Student: How can a small binder cover an exposed aromatic ring while satisfying the charged and polar side chains around it? That is the problem at this mostly helical site on the interferon IFNe2 from Acipenseroidei.

The target is: MDLLRRSGLCFLFLCLSQNISLGCKWIQNGEYKHKSSFSLTLLKDMGEKDMSEDVNISIPEELYKLHSKSEIDNKISILHTALGQILKFYKKSEKRTTWDKDQLNQFMSLLHRQKLELNHCKTKGGCVGCKELKQYFKNLKRFLRSQKNSALAWEIIRKKVMDNLIRMELLASHIKNPPAI

The starting minibinder is: QSWPFDESMERFVRETLAQIPNNPRLRRAFARFLAEYFLRGGTPDDIRRLLEFLRRIDPEVARLYEEFLRELQ

A model of the two together, with the target as the first chain:
């Protein structure tokens, strides 16, 4: 009986250890990617497809190019923060854009679900790079105000958000399929 | 990287269609998205299994998915 009890406890500990090391279930099971991919399709379809205008606001490329050494918790914090910032932009865009309202509403619903489920994956830790990410979105908000919330400025914002979503999906892929060491 | 038609994808399809039951534009957009998604990363078996699933739960979206599969190949 003692040996069987000890073996069972050891097996349970191994299972718990493996589950802890797997990271975020929402990402690992593919749910993040499914919703992220559809949200990109909706964002692409709701506005002007052939826009050449851009703004001199650089995407924080180094934040999204996290290496395999980066902590999974930090990657999740980056994703969660970016989703929150994007949602803040679109909270009142209904009155200020020419976009399809149904596509915008579905897009926001997808991102809200992503943010909620990633919140279940977060641990109580800091976020390296979240300040820089928030500053980037603050700069986009400043640009939008300087253009008086024009429809053209909102199309530029849409392009910038698509760029961010693409890099966020790549970052999430490193959580699901970490690079070989 | 495989993009299987698994329980996670099945849940995603059910949930999304439940959110857009009376929106023809979104239903068409979703059907096109599914066709592109599986043509890019799915196996022929995954494509067929999704079609069979769609035929059971939403025959209109199933027809649209099938149309986009032909159009995008």
């Amino acid at each position: 009986m003692d040996l069987l009890r000890r073996s069972g406890l050891c097996f349970l500990f191994l299972c718990l250890s493996q589950n802890i090391s797997l990271g975020c279930k929402w990402i690992q099971n593919g749910e993040y990617k499914h919703k992220s991919s559809f949200s990109l399709t909706l964002l692409k379809d709701m506005g002007e497809k052939d826009m050449s205008e851009d703004v001199n606001i650089s995407i924080p490329e180094e934040l999204y190019k996290l290496h395999s050494k980066s902590e999974i918790d930090n990657k999740i914090s980056i994703l969660h923060t970016a989703l929150g910032q994007i949602l803040k932009f679109y909270k009142k865009s209904e009155k200020r854009t020419t976009w399809d309202k149904d596509q915008l509403n579905q897009f926001m619903s997808l991102l809200h679900r992503q943010k909620l489920e990633l919140n279940h994956c977060k641990t109580k830790g800091g976020c390296v790079g979240c300040k820089e990410l928030k500053q980037y979105f603050k700069n986009l908000k400043r640009f939008l105000r300087s253009q008086k919330n024009s429809a053209l400025a909102w199309e530029i914002i849409r392009k910038k958000v698509m760029d961010n979503l693409i890099r966020m999906e790549l970052l999430a892929s490193h959580i699901k399929n970490p690079p070989a060491i | 990287q495989s993009w299987p038609f698994d329980e996670s994808m099945e849940r995603f399809v059910r949930e999304t269609l439940a959110q857009i039951p009376n929106n023809p534009r979104l239903r068409r957009a979703f059907a096109r998205f599914l066709a592109e998604y599986f043509l890019r990363g799915g196996t022929p078996d995954d494509i067929r299994r999704l079609l069979e699933f769609l035929r059971r739960i939403d025959p209109e979206v199933a027809r649209l998915y099938e149309e986009f599969l032909r159009e995008l190949q």

Tutor: Every structure and binding effect here is a computed estimate, untested by experiment. Each variant is built on the best design so far and compared with it. Substitutions are always in the binder.

Student: What about Gln1 to Pro, Phe12 to Pro and Phe33 to Leu? Gln1 only grazes the target, but Phe12 rests against target His34, Lys35 and Phe38, and Phe33 against target Ser37, Phe38 and Thr41.

Tutor: The calculation strongly disfavors this variant and finds no reliable pose. Proline may disrupt the binder's first helix, though the effects cannot be separated.

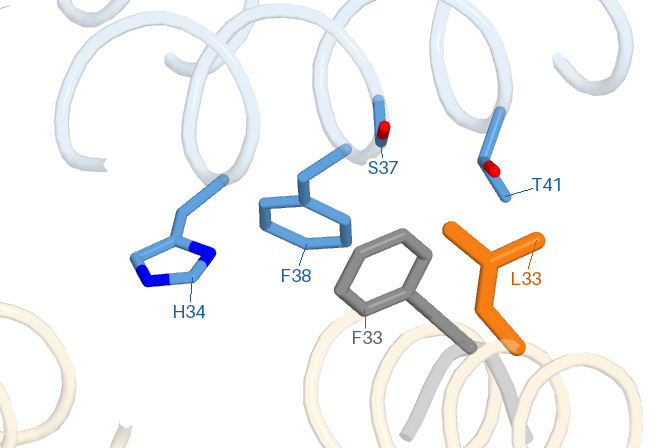
Phe33 to Leu is overlaid on the earlier pose near target Ser37, Phe38 and Thr41, with the old side chain gray, the new orange and target residues blue. Here and below, any dashes link polar atoms that lie close in one sampled model; only those that persist from model to model count as bonds in the text.

Student: And Arg25 to Ser, Leu26 to Ser and Phe30 to Arg? Arg25 pairs with target Asp100, Leu26 lies against target Asp102, Gln103 and Gln106, and Phe30 meets target Phe38.

Tutor: They are predicted to be very harmful. No convincing complex forms, perhaps because nonpolar packing gives way to small polar groups and a charge.

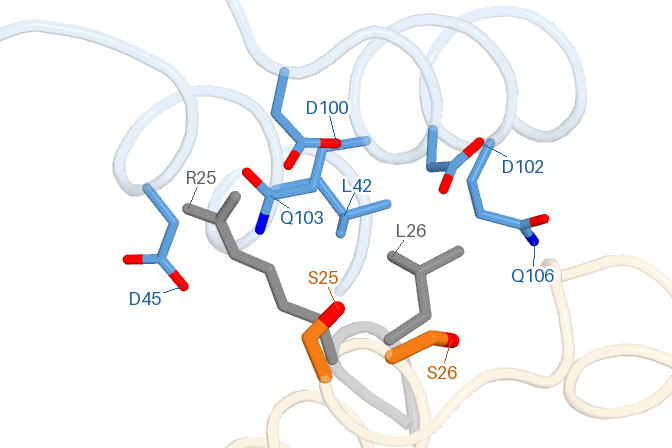
Arg25 to Ser and Leu26 to Ser are overlaid on the earlier pose near target Asp100, Asp102 and Gln103.

Student: Suppose Phe12 to Gln and Phe30 to Trp alter two contacts with target Phe38, while Glu15 to Arg replaces the salt-bridge partner of target Lys35 and Arg113?

Tutor: That is heavily disfavored, leaving the pose uncertain. Repulsion between Arg15 and those positive residues may contribute.

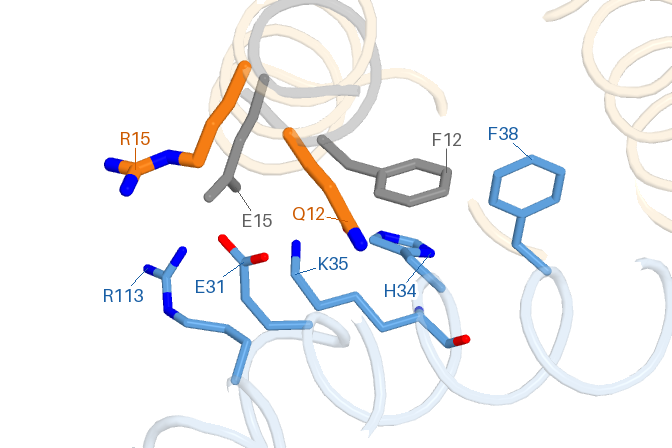
Phe12 to Gln and Glu15 to Arg are overlaid on the earlier pose near target Lys35, Phe38 and Arg113.

Student: What of Glu15 to Ala alone, at those same salt bridges?

Tutor: It is predicted to do great harm, and the binder has no dependable placement. The acid probably helps anchor the first helix.

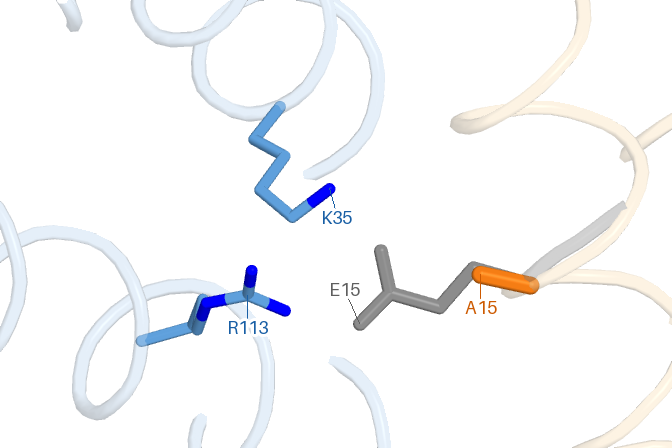
Glu15 to Ala is overlaid on the earlier pose near target Lys35 and Arg113.

Student: How about Trp3 to Phe, Glu10 to Gln and Tyr37 to Gln? Trp3 leans on target Lys33, Glu10 has no steady partner, and Tyr37 touches target Ser37 and hydrogen-bonds to target His34.

Tutor: This set is disfavored, with no trustworthy pose. Reduced aromatic surface could be responsible.

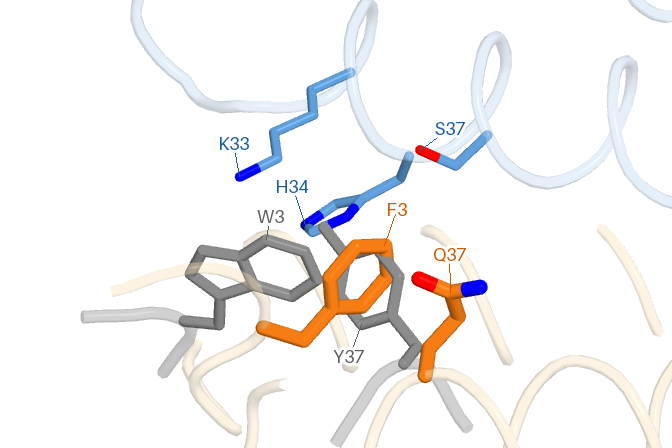
Trp3 to Phe and Tyr37 to Gln appear with target Lys33, His34 and Ser37.

Student: And Arg25 to Lys with Phe30 to Ile, where the originals meet target Asp100 and Phe38?

Tutor: The pair is predicted to be harmful, and its docking is uncertain. Charge and nonpolar character are preserved, so shape may matter at one or both positions.

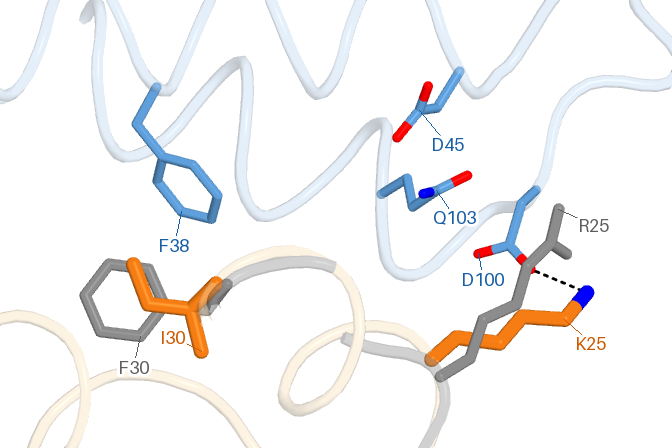
Arg25 to Lys and Phe30 to Ile appear with target Phe38 and Asp100.

Student: What does Phe33 to Ile do, at the contact with target Ser37, Phe38 and Thr41?

Tutor: It is strongly disfavored, yielding no clear pose. A branched aliphatic side chain seems a poor substitute for a flat ring here.

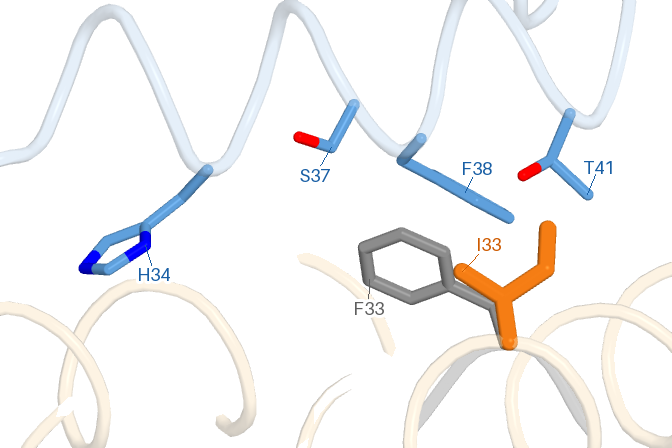
Phe33 to Ile is overlaid on the earlier pose near target Ser37, Phe38 and Thr41.

Student: Consider Phe33 to His at that spot, with Ser2 to Lys and Thr16 to Gln. Ser2 has no steady contact, and Thr16 touches target Phe38.

Tutor: The calculation strongly favors this, making it the best design so far. His33 keeps the ring's packing and adds a hydrogen bond to target Thr41. Gln16 still meets target Phe38 and hydrogen-bonds to target Gln106, while Lys2 finds no partner. Combining packing with polar bonds plausibly explains the gain.

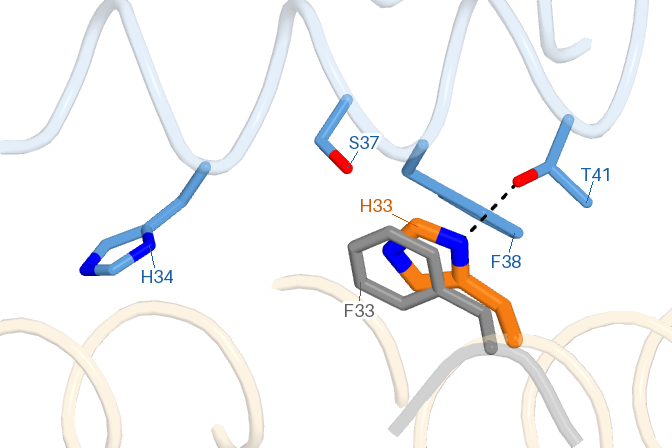
Phe33 to His appears with target Ser37, Phe38 and Thr41.

Student: Binder Gln19 now only brushes target Gln106 and Ser109. What about Gln19 to Asp?

Tutor: It is predicted to be helpful and is carried forward. Its own contacts stay marginal and do not explain why. Elsewhere, His33 gains a hydrogen bond to target Ser37, and Glu15 no longer sits near the like-charged target Glu31, so the benefit may be indirect.

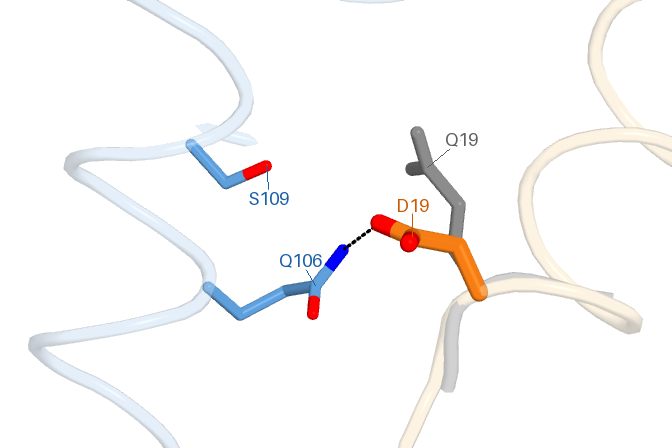
Gln19 to Asp appears with target Gln106 and Ser109.

Student: And Ala62 to Gly, in the fourth helix, without a steady target contact?

Tutor: It is predicted to be harmless but is not kept. Glycine makes no lasting contact either.

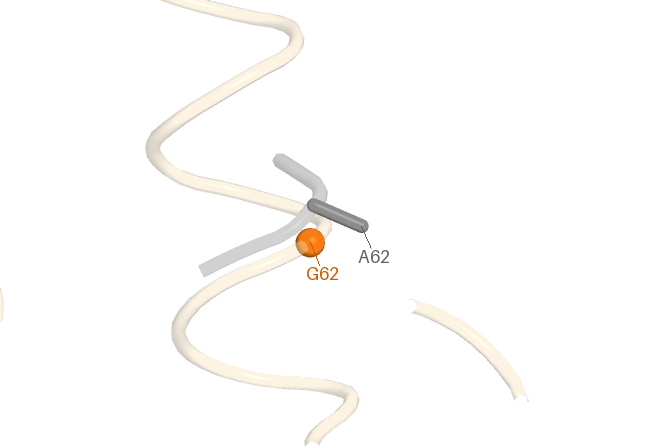
Ala62 to Gly appears with no target residue nearby.

Student: What about Arg11 to Tyr, Gln16 to Gly and His33 to Phe? Arg11 pairs with target Glu31, Gln16 meets target Phe38 and Gln106, and His33 bonds to target Ser37 and Thr41.

Tutor: Together they are strongly disfavored. Tyr11 merely rests against target Glu31, Gly16 loses contact, and Phe33 packs without hydrogen bonds. These losses probably outweigh a regained salt bridge from Glu15 to target Arg113.

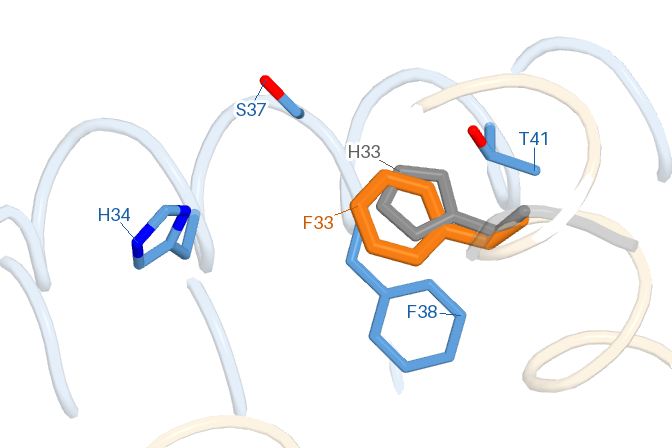
His33 to Phe appears with target Ser37, Phe38 and Thr41.

Student: How do Leu26 to Ile and Ala29 to Met fare? Leu26 covers target Asp102, Gln103 and Gln106, while Ala29 skims target Phe38, Thr41, Asp45 and Gln103.

Tutor: The calculation is about neutral, so neither is kept. Met29 reaches target Leu42, Asp45 and Gln103, but Ile26 loses target Gln106, and Phe12 and Gln16 lose their packing against target Phe38. Gains and losses may cancel.

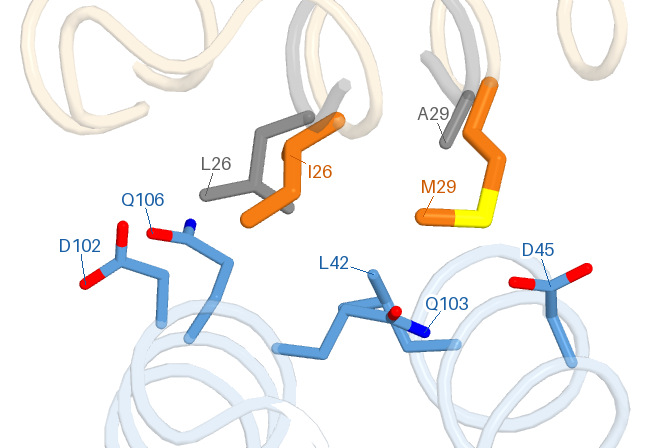
Leu26 to Ile and Ala29 to Met appear with target Leu42, Asp45, Gln103 and Gln106.

Student: And Arg25 to Asn, at the salt bridge with target Asp100?

Tutor: Little change is predicted, and arginine stays. Asn25 has no steady partner, suggesting that this bridge is dispensable.

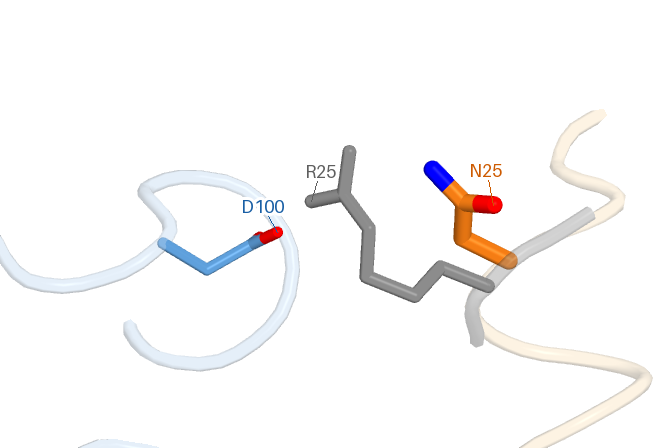
Arg25 to Asn appears with target Asp100.

Student: Take Arg11 to Lys, Glu15 to Arg and Leu26 to Phe. Arg11 and Glu15 pair with target Glu31 and Lys35 respectively, and Leu26 covers the patch around target Gln103.

Tutor: They are predicted to be very harmful. Arg15 pairs with target Glu31, which Lys11 scarcely reaches. Phe26 meets target Phe38 and Gln106, and Gln16 loses its bond to the latter. Charge reversal and added bulk may both disturb the fit.

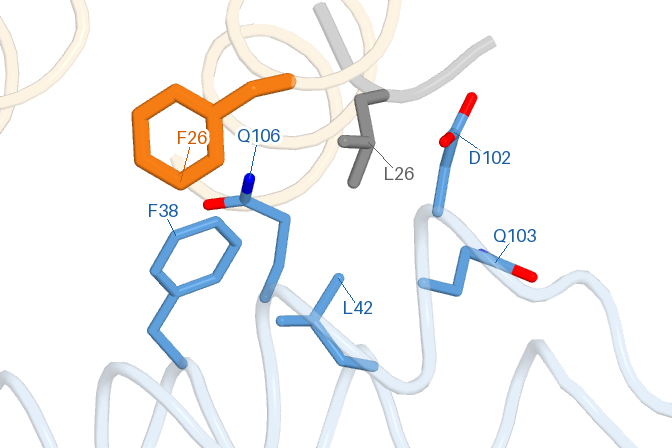
Leu26 to Phe appears with target Phe38, Gln103 and Gln106.

Student: What about Gln16 to Leu alone, where glutamine touches target Phe38 and bonds to target Gln106?

Tutor: It is heavily disfavored, with no reliable pose. Leucine is similar in size but its side chain cannot hydrogen-bond, which suggests that the amide matters.

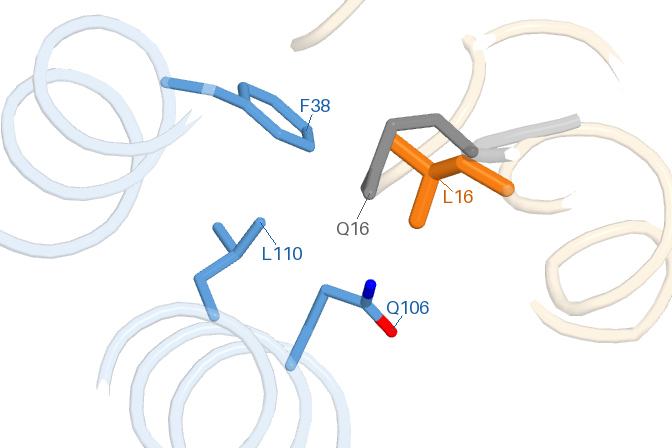
Gln16 to Leu is overlaid on the earlier pose near target Phe38, Gln106 and Leu110.

Student: And Asn23 to Lys with Ala29 to Ile? Asn23, in a loop, hydrogen-bonds to target Asp102, while Ala29 makes only glancing contacts.

Tutor: The calculation favors the pair, and both are kept. Lys23 forms a salt bridge with target Asp102, Ile29 settles against target Asp45 and Gln103, and Arg25 gains a hydrogen bond to that glutamine. Charge pairing, fuller packing or both could account for it.

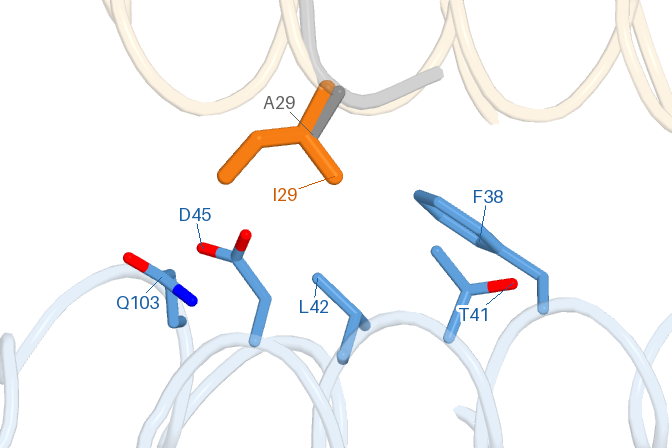
Ala29 to Ile appears with target Asp45 and Gln103.

Student: What of Met9 to Asn and Arg32 to His? Met9 lies against target His34, and Arg32 pairs with target Asp45.

Tutor: This is predicted to be very harmful. The binder adopts a different pose, with Asn9 out of contact and His32 against target Leu116, Asn119 and His120. The original contacts probably help position it.

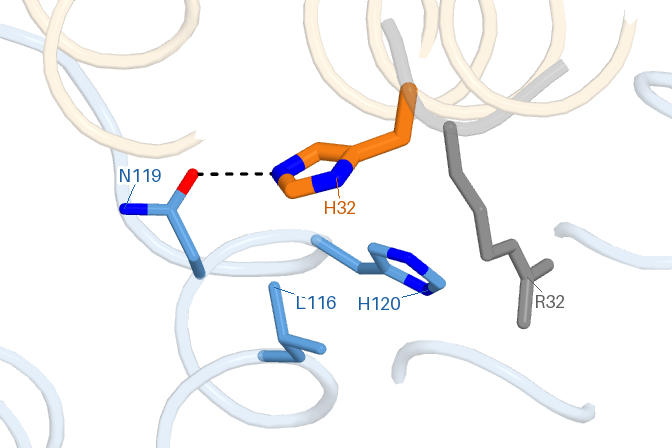
Arg32 to His appears near target Leu116, Asn119 and His120, with the old binder overlaid on the new pose.

Student: Which design is best overall?

Tutor: The one carrying Ser2 to Lys, Thr16 to Gln, Gln19 to Asp, Asn23 to Lys, Ala29 to Ile and Phe33 to His. It is strongly favored over the start, with a confidently predicted interface.

Its sequence is: QKWPFDESMERFVREQLADIPNKPRLRRIFARHLAEYFLRGGTPDDIRRLLEFLRRIDPEVARLYEEFLRELQ

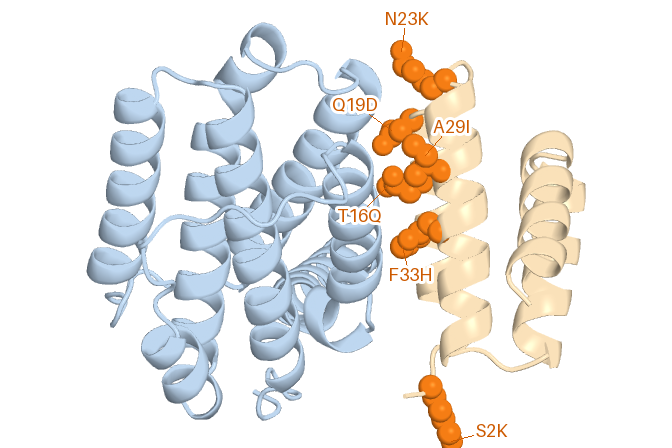
The final complex shows the target in pale blue, the binder in pale orange and the changed side chains as orange spheres.

Student: So what does this target want from a binder?

Tutor: The predictions favor surrounding target Phe38 with the binder's Phe12, Phe30, Gln16 and His33, the last two also offering hydrogen bonds. They favor an acid at binder position 15, facing target Lys35 and Arg113, and another at 19. The favored design also sets positive residues at 11, 23 and 32 against target Glu31, Asp102 and Asp45, and nonpolar ones at 9, 26 and 29, though that evidence comes from combined substitutions. They argue against removing or reversing the charge at binder position 15, putting leucine at 16, or replacing the ring at 33 with an aliphatic side chain.